# Design review of a minibinder against bacterial S23 ribosomal protein

The site on the bacterial S23 ribosomal protein posed a problem of mixed chemistry. Its mostly helical surface placed leucine, isoleucine and tyrosine side chains among acidic and basic ones, so a binder had to cover nonpolar patches while accommodating the charges beside them. All structures and outcomes here were computed rather than measured, and real binding may differ.

Target sequence: MADYKNLKVWQGAHKLTLAIYKTTSKFPHEERFALTSQLRRAASSILTNIAEGSGQLTDSNYARYLAIARGSVLEVSYLLILSKDLGYISIKDYNKLEQLNTEVTKMLHKFINKLRSN

Starting binder, 66 residues: PPTKRQRIILIQIRIAERVIRRIARRRADLADDDDDDDDDEVISLEAALRRIRPHLRHLRKLLRAA

In silico complex, binder last:
């Protein structure tokens, strides 16, 4: 079984996910089955797809899972903008979360390119 | 006039619709391009749509119930 916990991209996604859980714990209760749950599921989907990719038998399949993880990163980005626009997170917290999400995007891009060049 | 809860849901719907249109347009642009380097971006955009479209449907159900 591959040890995805040593991957910097997984560690970055894990840090993002924990920060999202902490931030969304402050969201209005009305959002528990809407924005709160959607943002948490999108964040954990990044982790799940990185872990699933690391267990694949080929680099091509690995890269495919990482590309799927990028789709969840895109969803996180949209949900963070929405959360800021609704006033649920401060501009300071939005900038911090968006920076973490962008770093995950960059690491996924580099990793996908490395896998595809093999 | 819509309630505060309905207005918040409508804002979320409007933003989700705009994001879906932007992602779908980008995917269509890449599909018309013969550049094989775009295949992973198409996978990423399709994965995003598979997450956001059901969220939009859920928001619409919430609006009807609100």
């Amino acid at each position: 079984m591959a040890d995805y916990k040593n991957l910097k991209v997984w560690q970055g996604a894990h840090k993002l996910t924990l920060a999202i859980y902490k931030t969304t714990s402050k969201f209005p209760h009305e959002e528990r089955f809407a924005l709160t749950s959607q943002l948490r599921r999108a964040a954990s989907s990044i982790l799940t797809n990185i872990a699933e990719g690391s267990g694949q038998l080929t680099d091509s399949n690995y890269a495919r899972y990482l590309a799927i993880a990028r789709g969840s990163v895109l969803e996180v980005s949209y949900l963070l903008i929405l959360s800021k626009d609704l006033g649920y997170i401060s501009i300071k917290d939005y900038n911090k979360l968006e920076q973490l999400n962008t770093e995950v995007t960059k690491m996924l891009h580099k990793f996908i390119n490395k896998l595809r060049s093999n | 006039p819509p309630t505060k809860r309905q207005r918040i849901i409508l804002i979320q719907i409007r933003i989700a619709e705009r994001v879906i249109r932007r992602i779908a347009r980008r995917r269509a642009d890449l599909a018309d391009d013969d550049d094989d380097d775009d295949d992973d971006e198409v996978i990423s955009l399709e994965a995003a749509l598979r997450r956001i479209r059901p969220h939009l449907r859920h928001l619409r159900k919430l609006l009807r119930a609100a």

The starting binder met the target with two helices. The first lay against target Y78, L82 and L86, while the second reached from target R116, past A67 and G71, to Q38 and F33. Each candidate was made from the incumbent, the best design at that point, and compared with it.

1. The first candidate combined Q12M and D40V. Binder Q12, in the first helix, had hydrogen-bonded to target E31 and touched L82 and L86; binder D40, in the second, had touched target I112 and formed a salt bridge with R116. Predicted affinity fell sharply, and the starting design stayed. M12 kept the leucine contacts and V40 met target A67, I112 and R116, but both polar links were gone. Binder D37 took up a salt bridge with R116, while binder I43 lost target R64 and binder R51 lost its hydrogen bond to the target R41 backbone. Removing the polar partners probably hurt, though neither substitution was tested alone.

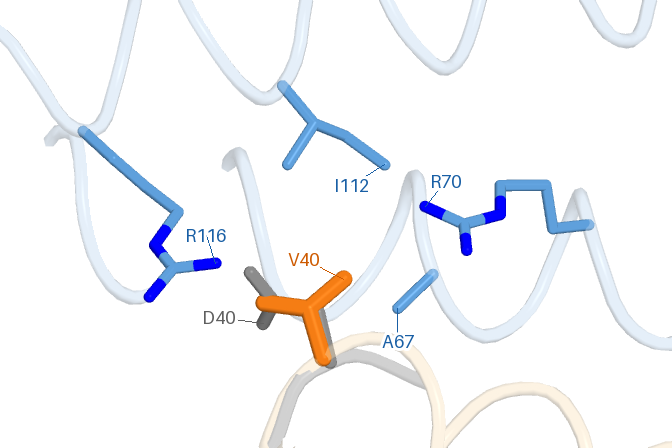
D40V is shown with target A67, R70, I112 and R116, with the old side chain in gray, the new one in orange and target residues in blue. Only one of the repeated predictions is pictured each time, with dashes for its possible hydrogen bonds; only those that persist from model to model count as bonds in the text.

2. I23H replaced a first-helix isoleucine that had no stable contact with the target. The substitution was predicted to improve binding, and this candidate became the incumbent. H23 rested against target L74 and binder I15 reached target I81, although the hydrogen bonds from binder Q12 to target E31 and from binder R51 to target R41 disappeared, as did R51's contact with target S72. Broader coverage of the nonpolar surface may have outweighed those losses.

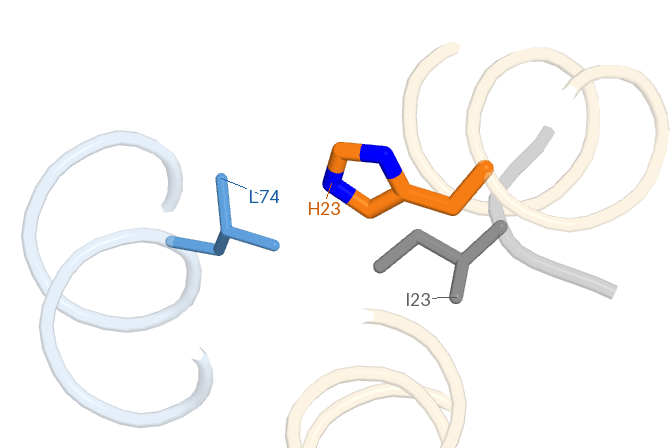
I23H is shown beside target L74.

3. H58N altered a second-helix histidine that had bonded to the backbone of target F33 in the starting design but held no steady contact in the incumbent. A large fall in predicted affinity followed. N58 found no partner either, and binder H55 lost a hydrogen bond to target Y78. Asparagine suits helices rather poorly and may have unsettled this stretch.

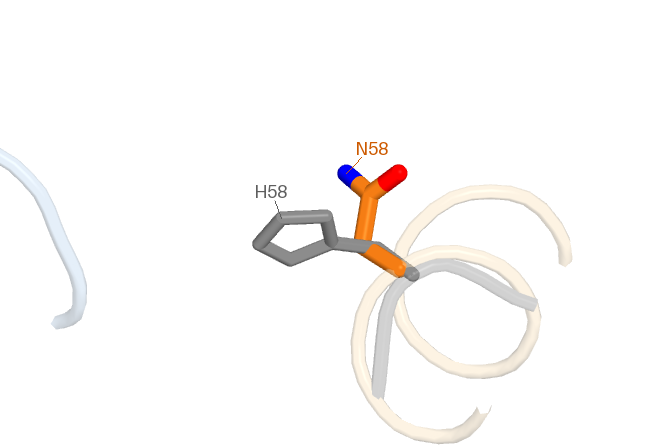
H58N is shown with no target residue near enough to draw.

4. A28S added a hydroxyl to a first-helix residue with no lasting target contact. Predicted affinity fell steeply, and the binder could no longer be placed reliably on the target. The contacts did not explain this, though serine's weaker preference for helices could have affected the fold.

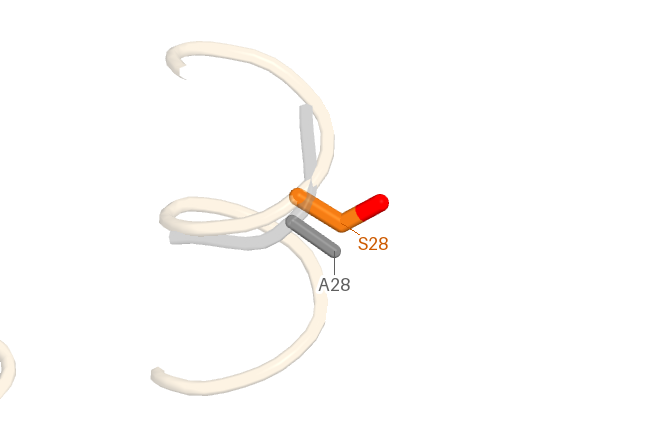
A28S is overlaid on the earlier design's pose, with no target residue within drawing range.

5. I52M and H55V were made together in the second helix, where both original residues lay against target Y78 and H55 also hydrogen-bonded to it. The pair was predicted to impair binding severely. No dependable bound arrangement emerged. Valine could not supply the hydrogen bond, and flexible methionine may have fitted the tyrosine less well, but their effects could not be separated.

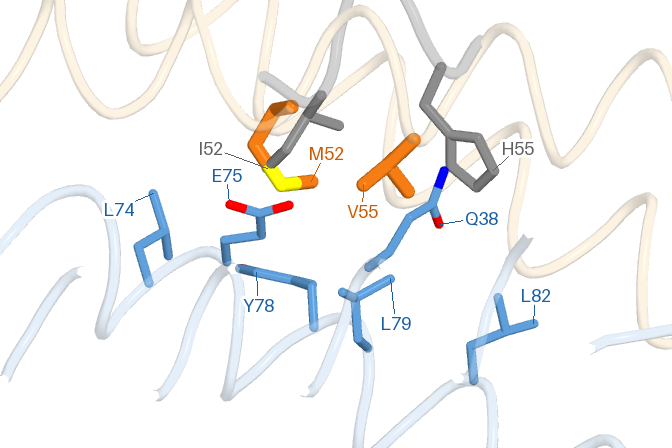
I52M and H55V are shown with target Q38, L74, E75, Y78, L79 and L82.

6. A16Y put an aromatic ring in place of a first-helix alanine that touched target Y78. Predicted affinity fell far below the incumbent's. Y16 hydrogen-bonded to target Q38 and reached L79, but neighbouring binder I15 lost its contacts with target Y78, I81 and D85. The ring seemed to gain its own contacts by displacing its neighbour.

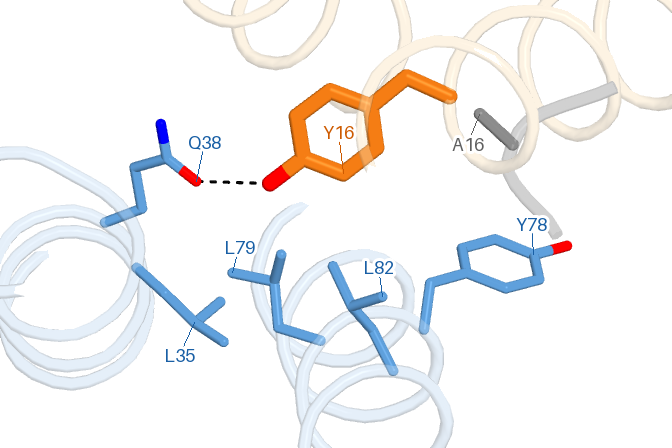
A16Y is shown among target L35, Q38, Y78, L79 and L82.

7. S44W changed a second-helix serine that hydrogen-bonded to the backbone of target A67 and leaned on R70. The result was a steep fall in predicted affinity, with the binder's position left uncertain. A serine that reaches the opposing backbone implies a close approach, which probably left no room for tryptophan.

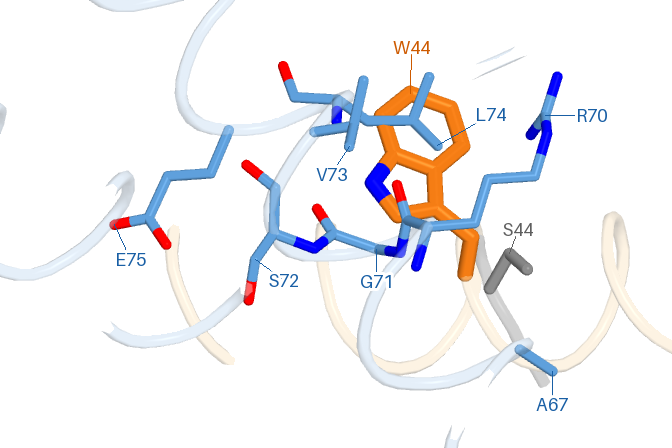
S44W is overlaid on the earlier design's pose, with target A67 and R70 through E75.

8. I43E introduced a carboxylate where the second helix had set an isoleucine against target A67. This was predicted to impair binding greatly, and no trustworthy complex was obtained. Partly burying a charge was a plausible cost, as was adding another acid beside the binder's aspartate-rich stretch.

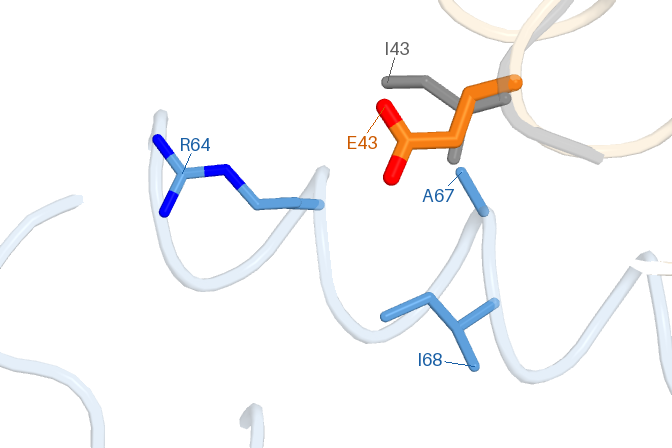
I43E is shown with target R64, A67 and I68.

9. I11K placed a lysine in the first helix, where isoleucine had only grazed target D85. Predicted affinity fell by a wide margin. K11 did contact D85 and hydrogen-bond to its backbone, but no salt bridge appeared. The new bond may not have repaid the cost of drawing a charged group out of water and giving up a nonpolar side chain.

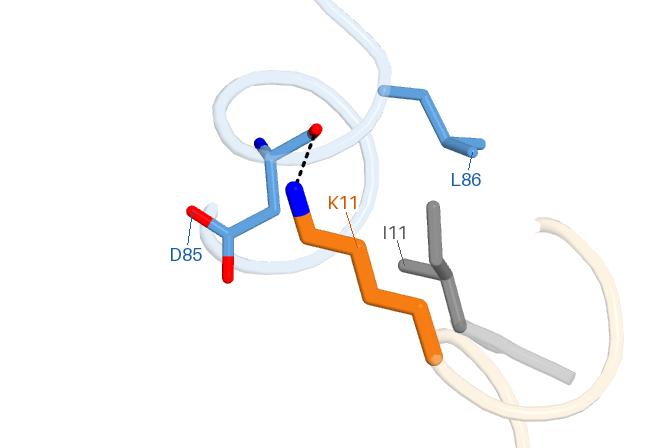
I11K is shown next to target D85 and L86.

10. A48Y and L59F enlarged two second-helix residues. Binder A48 had sat against target G71 and L74, while binder L59 had only brushed target Y78. Together they were predicted to impair binding heavily, and the binding mode became unclear. A tyrosine probably could not fit where alanine faced glycine, although L59F may also have contributed.

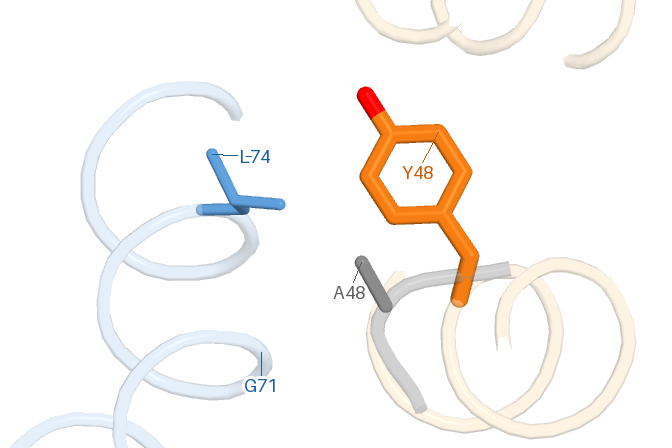
A48Y is overlaid on the earlier design's pose beside target G71 and L74.

11. I15Y was paired with D39E. In the first helix, I15 had touched target Y78, I81, L82 and D85; in the second, D39 had no regular partner on the target. Predicted affinity rose sharply, and both substitutions joined H23 in the new incumbent. Y15 retained Y78, L82 and D85 and added a hydrogen bond to D85, while E39 remained free. Binder R5 gained a hydrogen bond to the target E30 backbone and a salt bridge with E31. Meanwhile, target Y78 lost its contact with binder A16 and its hydrogen bond with binder H55, and binder H23 left target L74. Tyrosine plausibly suited a nonpolar patch edged by an acid, but no candidate isolated it from D39E.

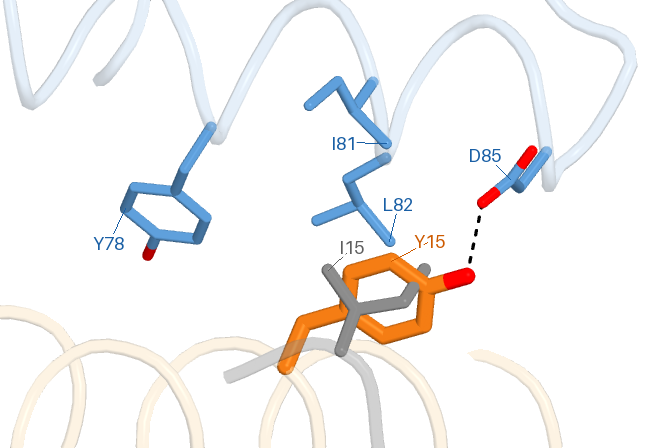
I15Y is shown with target Y78, I81, L82 and D85.

12. V19A and D37A trimmed a first-helix valine that touched target Y78 and a second-helix aspartate without a steady target contact. Predicted affinity was essentially unchanged, so the incumbent stayed. A19 still reached Y78, and binder H23 regained target L74. A methyl group appeared sufficient at position 19.

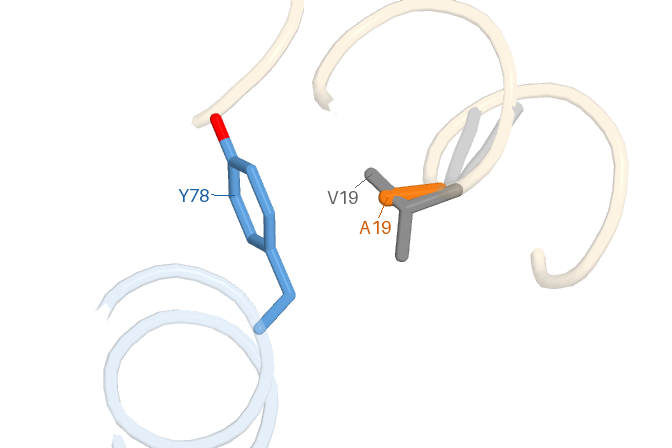
V19A is shown against target Y78.

13. R25K exchanged one basic residue for another at a first-helix position that did not engage the target. Predicted affinity held about level, and the substitution was not kept. K25 also made no stable contact, consistent with a conservative change outside the interface.

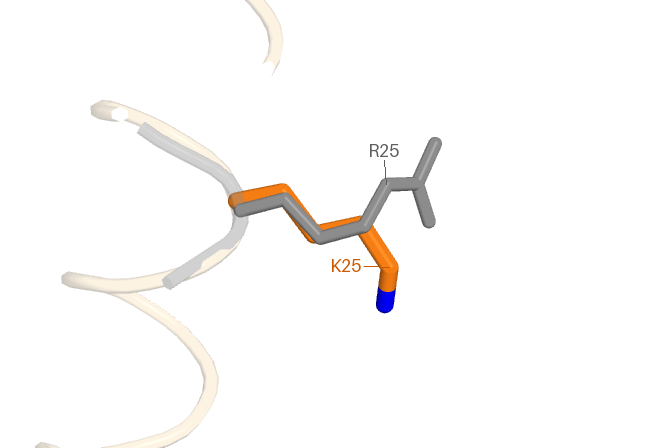
R25K is shown with no target residue close enough to include.

14. D36P put proline near the start of the second helix, replacing an aspartate with no persistent target contact. It was predicted to leave binding much the same and was not carried forward. P36 likewise stayed clear of the target. Proline is often tolerated in a helix's first turn, which may explain the result.

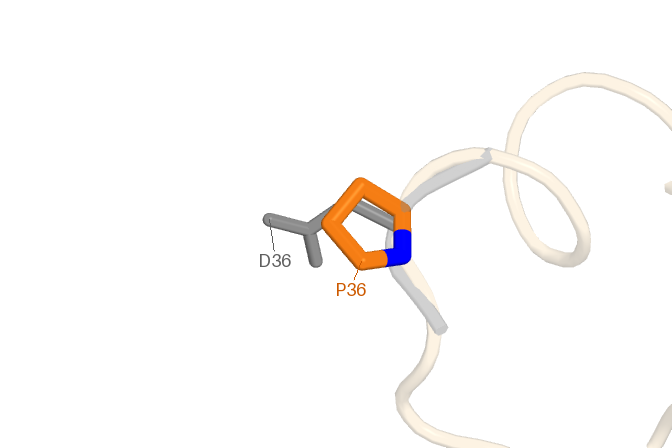
D36P is shown without target residues, none being near enough.

15. V19A was next made alone, again shortening the side chain that met target Y78. There was little change in predicted affinity, and the incumbent kept its valine. A19 maintained the Y78 contact and binder H23 recovered target L74, while binder Q12 lost target L86. Taken with candidate 12, this suggested that V19A and D37A were each roughly neutral.

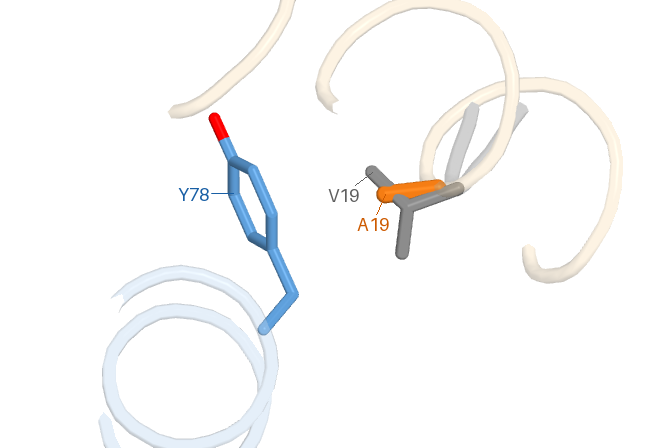
The single substitution V19A is shown with target Y78.

16. I9L in the first helix accompanied D34G in the connecting loop; neither original residue had a steady hold on the target. Predicted affinity stayed about where it was, and the incumbent was retained. Neither new residue engaged the target, and the binder presumably accommodated both a similar hydrophobe and a more flexible loop.

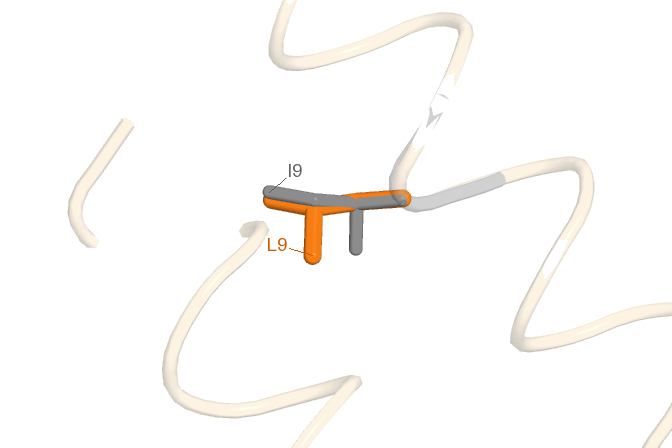
I9L is shown with no target residue in drawing range.

The best design overall was candidate 11, which carried I15Y, I23H and D39E and had a much higher predicted affinity than the start. Its interface was modelled with confidence.

Final sequence: PPTKRQRIILIQIRYAERVIRRHARRRADLADDDDDDDEDEVISLEAALRRIRPHLRHLRKLLRAA

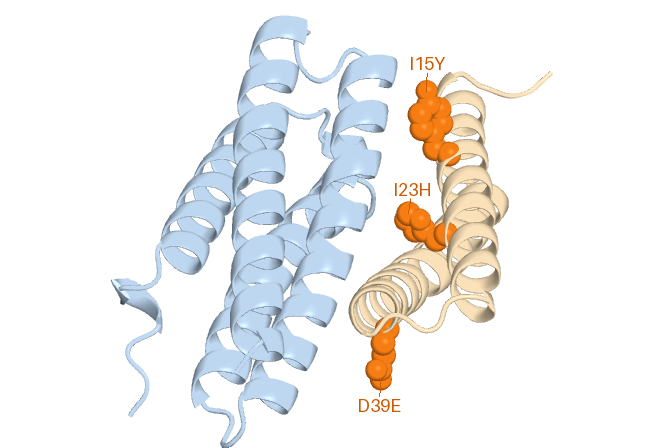
The final complex is shown with the target in pale blue, the binder in pale orange and the side chains that differ from the start as orange spheres.

On the binder's first helix, the predictions favored nonpolar coverage with polar partners at its edges. Binder I8, I11 and Q12 covered target L86, binder R5 and Q12 engaged target E31, and binder Y15 spanned target Y78 and L82 while bonding to D85. That tyrosine was the likeliest source of the large gain, though it arrived with E39. Histidine was favored over isoleucine at position 23, even though its contact did not persist, and position 19 accepted valine or alanine.

On the second helix, the favored designs kept small residues, S44 and A48, close against the target helix around A67 and G71, with nonpolar I43 alongside. Salt bridges joined binder D40 to target R116 and binder R51 to target E75. Binder I52 covered target Y78, and binder H55 and H58 hydrogen-bonded to target Q38 and the F33 backbone, respectively.

The predictions disfavored bulky rings at binder positions 16 and 44, and probably 48, along with lysine at 11 and glutamate at 43. They also went against the paired changes that removed polar groups at 12 and 40 or altered 52 and 55. Positions without steady contacts were not automatically safe: changes at 9, 25, 34, 36 and 37 were tolerated, but serine at 28 and asparagine at 58 were strongly disfavored, possibly because they weakened the helices.